Side-chain replacements in a minibinder against a Streptomyces tail assembly chaperone

Target chaperone: MASYSLDDIRAAAERKYGSTDIEVGGEAVRLLNPLRLPKARRDALLTLQEQMGKEDSDQAELLSEAIRTVAQSEKAAAKLLDEVDGDLAILAEIFGHYGESTQAGEASASQG

Starting binder, 80 residues: SSELVRLMREYWEVRAEQGGSSPAARRLRERAVDVFVRRLAAAGRVPPPSSRRERRFLERVFAAALSLFGIIEALQELAQ

Folding the sequences together gives this model.
Amino acid sequence: MASYSLDDIRAAAERKYGSTDIEVGGEAVRLLNPLRLPKARRDALLTLQEQMGKEDSDQAELLSEAIRTVAQSEKAAAKLLDEVDGDLAILAEIFGHYGESTQAGEASASQG
Amino acid sequence: SSELVRLMREYWEVRAEQGGSSPAARRLRERAVDVFVRRLAAAGRVPPPSSRRERRFLERVFAAALSLFGIIEALQELAQ
Repeated sequence: MASYSLDDIRAAAERKYGSTDIEVGGEAVRLLNPLRLPKARRDALLTLQEQMGKEDSDQAELLSEAIRTVAQSEKAAAKLLDEVDGDLAILAEIFGHYGESTQAGEASASQG
Repeated sequence: SSELVRLMREYWEVRAEQGGSSPAARRLRERAVDVFVRRLAAAGRVPPPSSRRERRFLERVFAAALSLFGIIEALQELAQ
């Protein structure tokens, strides 16, 4: 087995562009790395950018929709979001963790 | 269209060039979070913060939004 298998290549990609897993009811809900998103999902994320600029934007709904867009499936997202039930503090923590794991997160305050 | 979007975009541009700890990046972030907090309070989505702890909470919400914005911007660059 001197050649690289596809499974070895997949494992390397998972290490570099890994998902963020959130446990809900004993099951993992996977949030996909943005670079691993299929085109339709990337396009959906782009539409959220316009909503971010609106004065009447709902931050809990914005973060919920971002989670729906990056989750492994709509069913997995619904399970997570149903448990969260619109709690902005929890949504912000989930997405903060997701942003950090993808190296797109904002630097945290050092004197926290 | 909005001041908040312009500030977040400028923040990520400056951060890419000068680092997130640069004075310019920090000033842009501070201005952006002020705009964000005022918007949420004005829209009635949160009460105006009355303590440092409440302000810090909204700053964490902003950090999540800023991260989302940065991800979207990076994906736009790859799509072009």

The site is mostly helical. Binder helix 3 lies along a largely hydrophobic surface that includes target P34, L45, M52, L63, A92 and F95. Helix 2 and the following loop meet the target's K54 to D58 loop, and helix 1 reaches target E106. All structures and binding effects described here are computed, with none measured.

The first mutant combines A43V, A63L and L68M, and predicted affinity decreases sharply. The model cannot place it on the target with confidence. In the starting design, binder L68 sits among target M52, L62, A66 and F95, while A43 grazes target E55 and A63 has no stable partner. Disturbed packing is plausible, but no single replacement can be blamed. The starting design remains the current lead.

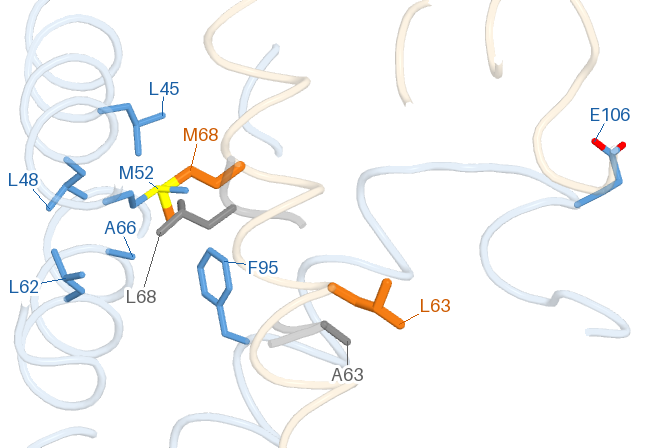
L68M and A63L near target M52, L62, A66 and F95, with old side chains gray, new ones orange and target residues blue. Each close-up shows one of several predicted models, with close polar atoms joined by dashes; only those that persist from model to model count as bonds in the text.

With Q76R in helix 3, predicted affinity increases. Arginine, like glutamine, rests against target L46 and hydrogen-bonds to Q49. Its long stem and charged tip may suit that pairing, though the contacts show no clear gain. This mutant becomes the current lead.

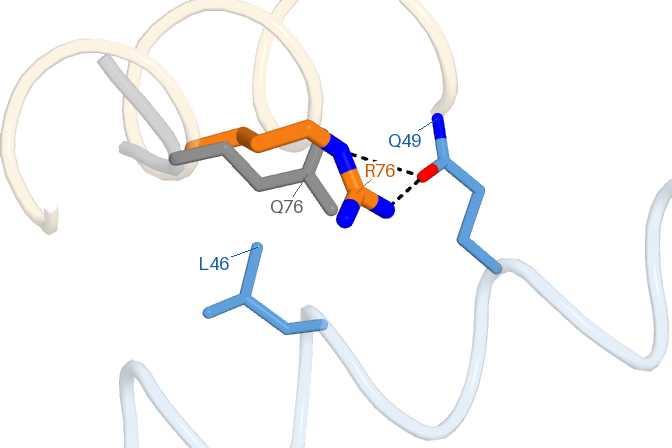
Q76R beside target L46 and Q49.

A65V, also in helix 3, increases predicted affinity. Alanine only brushes target M52 and Q59, and valine extends that light contact to L62, perhaps filling a little spare room. The current lead now carries Q76R and A65V.

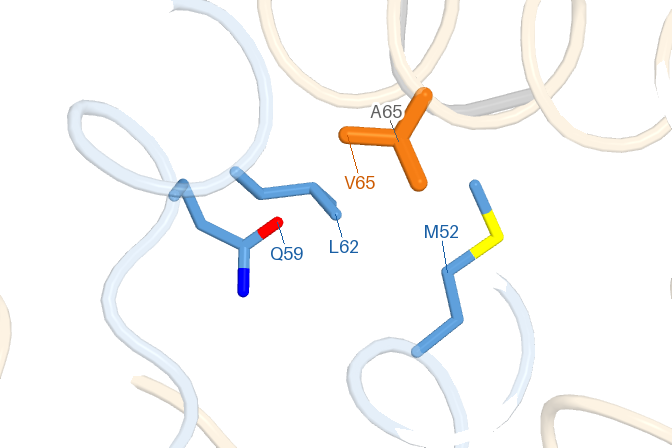
A65V with target M52, Q59 and L62.

Next door, A64G brings a large decrease in predicted affinity. Alanine's methyl group fits against target L63 and A92, whereas glycine merely skims A92, F95 and G96. Removing the methyl probably leaves a gap, and glycine may also loosen the helix. A64 stays.

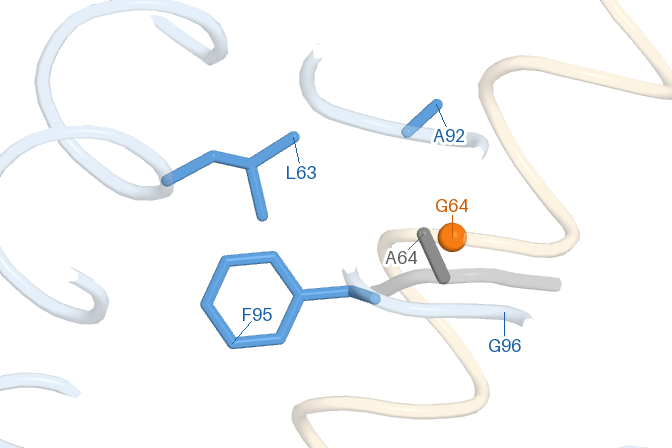
A64G among target L63, A92, F95 and G96.

For F69I in helix 3, predicted affinity decreases. Both side chains lie against target Q49 and M52, but the flat ring may cover them better than branched isoleucine. Binder Y11 and R15 also lose hold of target E106. F69 is retained.

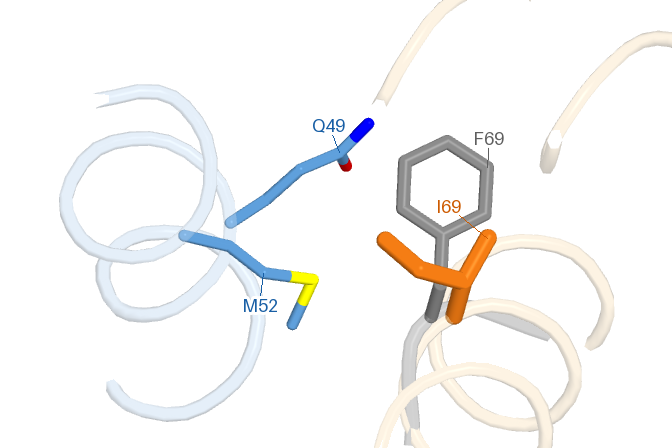
F69I against target Q49 and M52.

E73Q leaves predicted affinity about the same. The helix 3 glutamate hydrogen-bonds to target Q49, and the glutamine finds no lasting partner, so that bond appears dispensable. The current lead is unchanged.

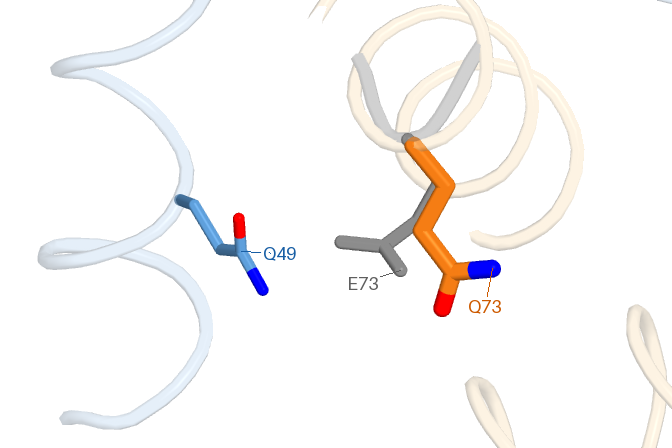
E73Q near target Q49.

When A64G, E73Q and A74N are combined in helix 3, predicted affinity decreases steeply. G64 again makes only glancing contact, Q73 keeps the bond to target Q49, and N74 grazes target A104 where alanine had no partner. A64G does comparable harm alone and is the likeliest cause. The mutant is dropped.

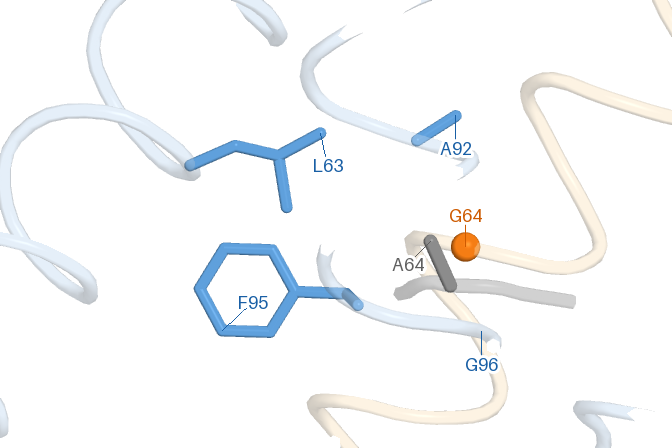
A64G with target L63, A92, F95 and G96.

R45Q, S67A and I71V together decrease predicted affinity. In the binder loop, glutamine trades arginine's salt bridge to target D58 and bond to the D56 backbone for backbone bonds to S57 and Q59. In helix 3, A67 gives up serine's contact with target G105 and its bond to the E106 backbone. The shorter V71 keeps target P34 and meets T102, but no longer reaches F95 and Y98. That lost aromatic contact may matter, although the three effects are not separated. None is adopted here.

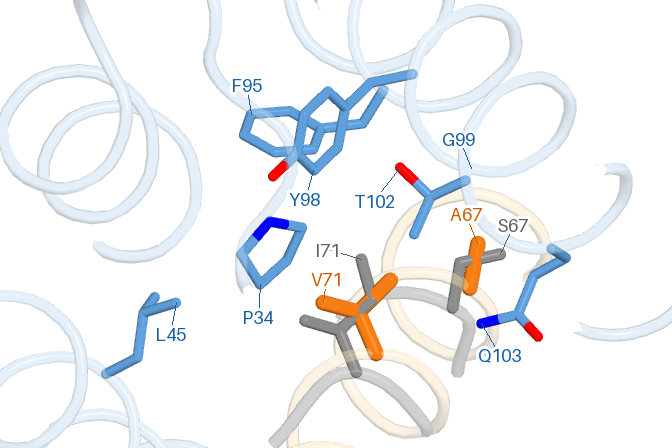
I71V and S67A near target P34, F95, Y98, G99 and T102.

Predicted affinity decreases for the mutant carrying S67A, E73Q and A79L. A67 again lacks the bond to target E106, and Q73 loses target Q49. Near the end of helix 3, L79 gains a contact with target L46 that alanine lacked, so an added hydrophobic contact does not guarantee a better design. The current lead stands.

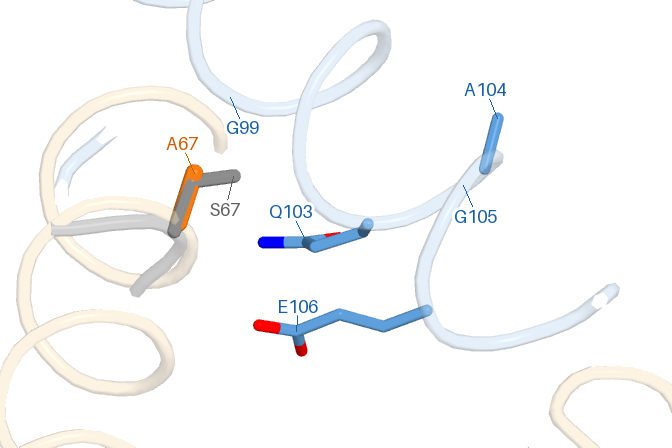
S67A beside target G99, G105 and E106.

The loop replacement R45K makes little difference to predicted affinity. Lysine keeps the positive charge but only brushes target D56, S57 and D58, without arginine's salt bridge or backbone bond. Those interactions seem to contribute little overall. The mutant is set aside.

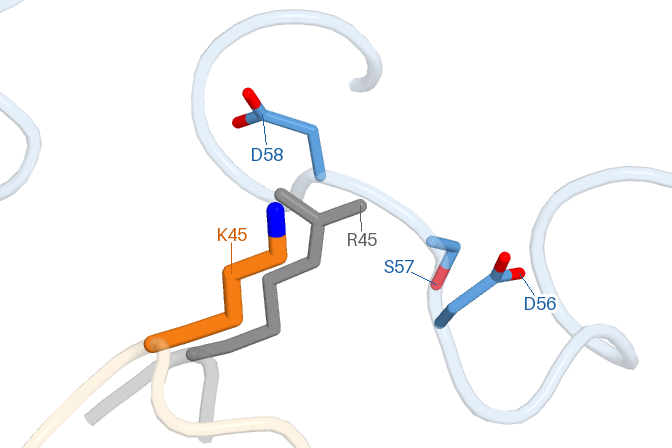
R45K along target D56, S57 and D58.

In helix 2, R39H decreases predicted affinity. Arginine hydrogen-bonds to the backbone of target M52 and K54 and leans on E55, while histidine makes no persistent contact. It is probably too short to reach those carbonyls. R39 is kept.

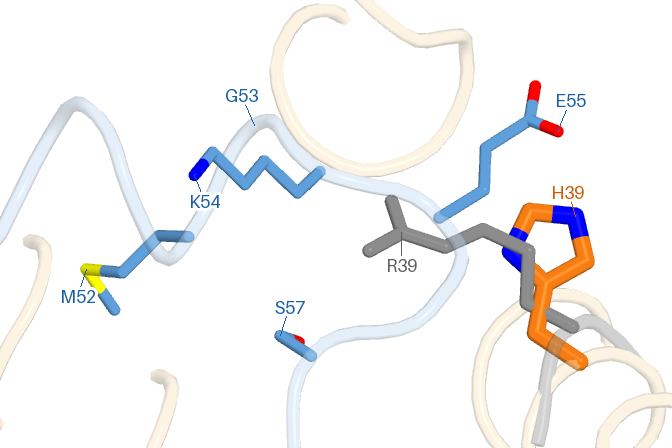
R39H facing target M52, K54 and E55.

With F57D in helix 3, predicted affinity decreases. The phenyl ring covers target L88 and A89, and aspartate holds neither. A short, charged side chain is likely a poor match for this nonpolar patch, and F57 stays.

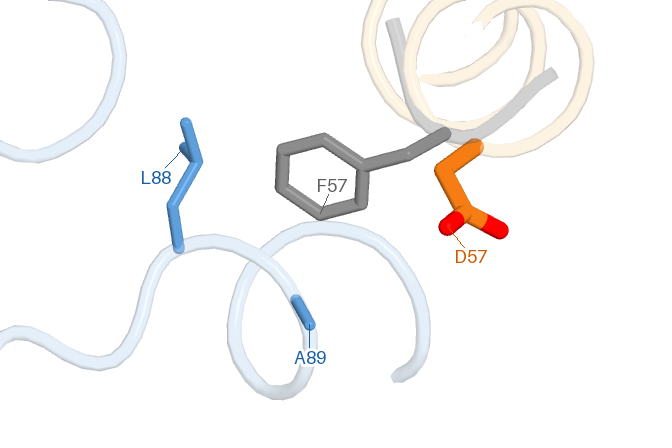
F57D opposite target L88 and A89.

Predicted affinity is essentially unchanged by R15Y in helix 1. A salt bridge to target E106 gives way to a hydrogen bond with the A107 backbone, suggesting that the charge pair is not essential. The current lead keeps R15.

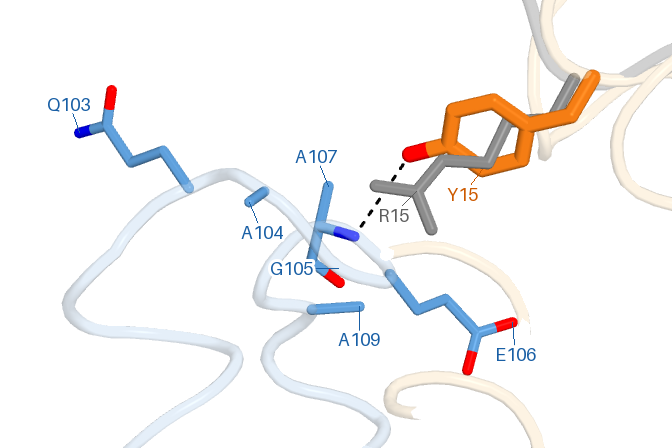
R15Y near target E106 and A107.

W12Y, in the same helix, also holds predicted affinity roughly level. Tryptophan only grazes target A104 and E106, so there is apparently little to lose when tyrosine makes no regular contact. The replacement is not carried forward.

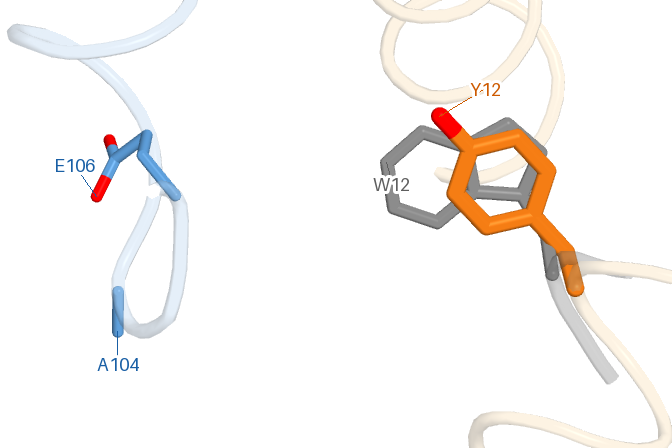
W12Y near target A104 and E106.

A64V produces a sharp decrease in predicted affinity. Valine presses on target F95 in place of L63 and A92, and binder L68 loses target L62 and A66. The branched side chain may wedge the helices apart. With the glycine result, this suggests a space sized for one methyl group, and A64 remains.

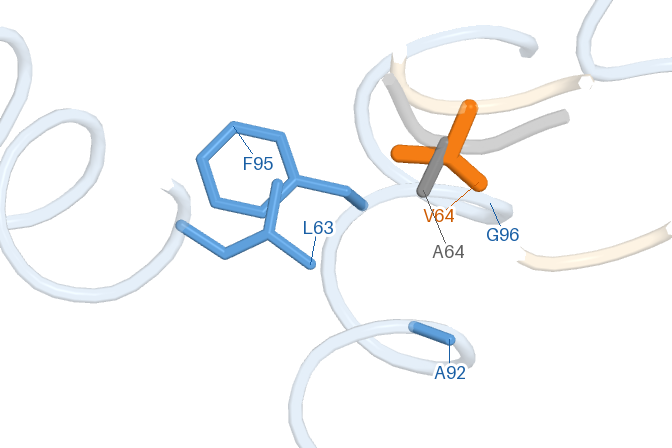
A64V among target L63, A92, F95 and G96.

Combining R45Q, S67A and E73Q increases predicted affinity. Q45 loses the salt bridge but still lies against target D58, and its amide bonds to the backbone of S57 and Q59 instead of D56. A67 leaves target G105 and E106 for light contact with F95 and G99, and Q73 just brushes target Q49. The gain belongs to the combination, and the contacts do not fully explain it. The earlier mutants sharing two of these replacements carried I71V or A79L, which casts suspicion on those two without isolating either. This mutant becomes the current lead.

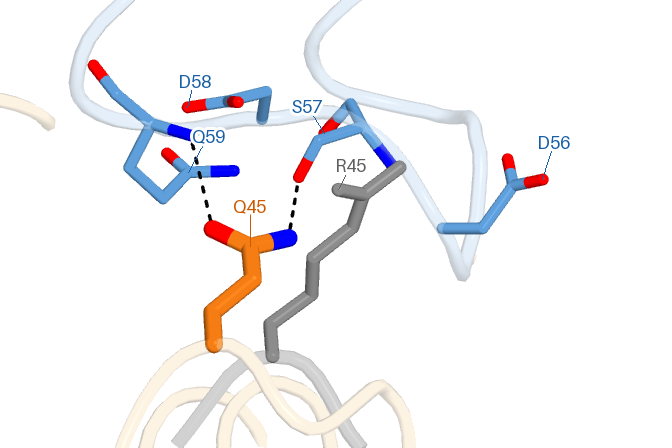
R45Q along target D56, S57, D58 and Q59.

That mutant is the best design overall, carrying R45Q, A65V, S67A, E73Q and Q76R. Its interface is modelled with confidence, and its predicted affinity is far above that of the starting design.

Final binder: SSELVRLMREYWEVRAEQGGSSPAARRLRERAVDVFVRRLAAAGQVPPPSSRRERRFLERVFAAVLALFGIIQALRELAQ

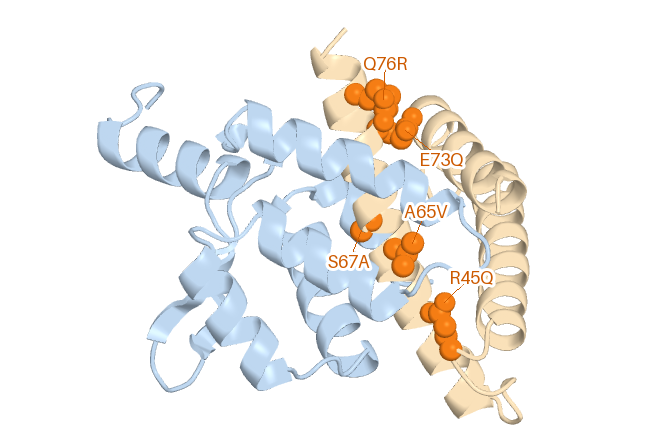
The final complex, with the target pale blue, the binder pale orange and side chains that differ from the start as orange spheres.

The predictions favor a closely fitted hydrophobic face on binder helix 3: alanine at 64 against target L63 and A92, phenylalanine at 57 over L88 and A89, phenylalanine at 69 over Q49 and M52, and valine at 65. Binder V61, L68, I71, I72 and L75 complete that face in the model, though none is tested alone. Around it, the predictions favor arginine at 39 toward the target loop and at 76 beside target L46 and Q49. Glutamine at 45 is favored in company with A67 and Q73, while positions 12, 15, 45 and 73 each tolerate the single replacement tried.

The predictions argue most strongly against shrinking or enlarging binder A64, and against the combination of A43V, A63L and L68M. They also disfavor aspartate at 57, isoleucine at 69 and histidine at 39, with more tentative caution about shortening I71 or enlarging A79.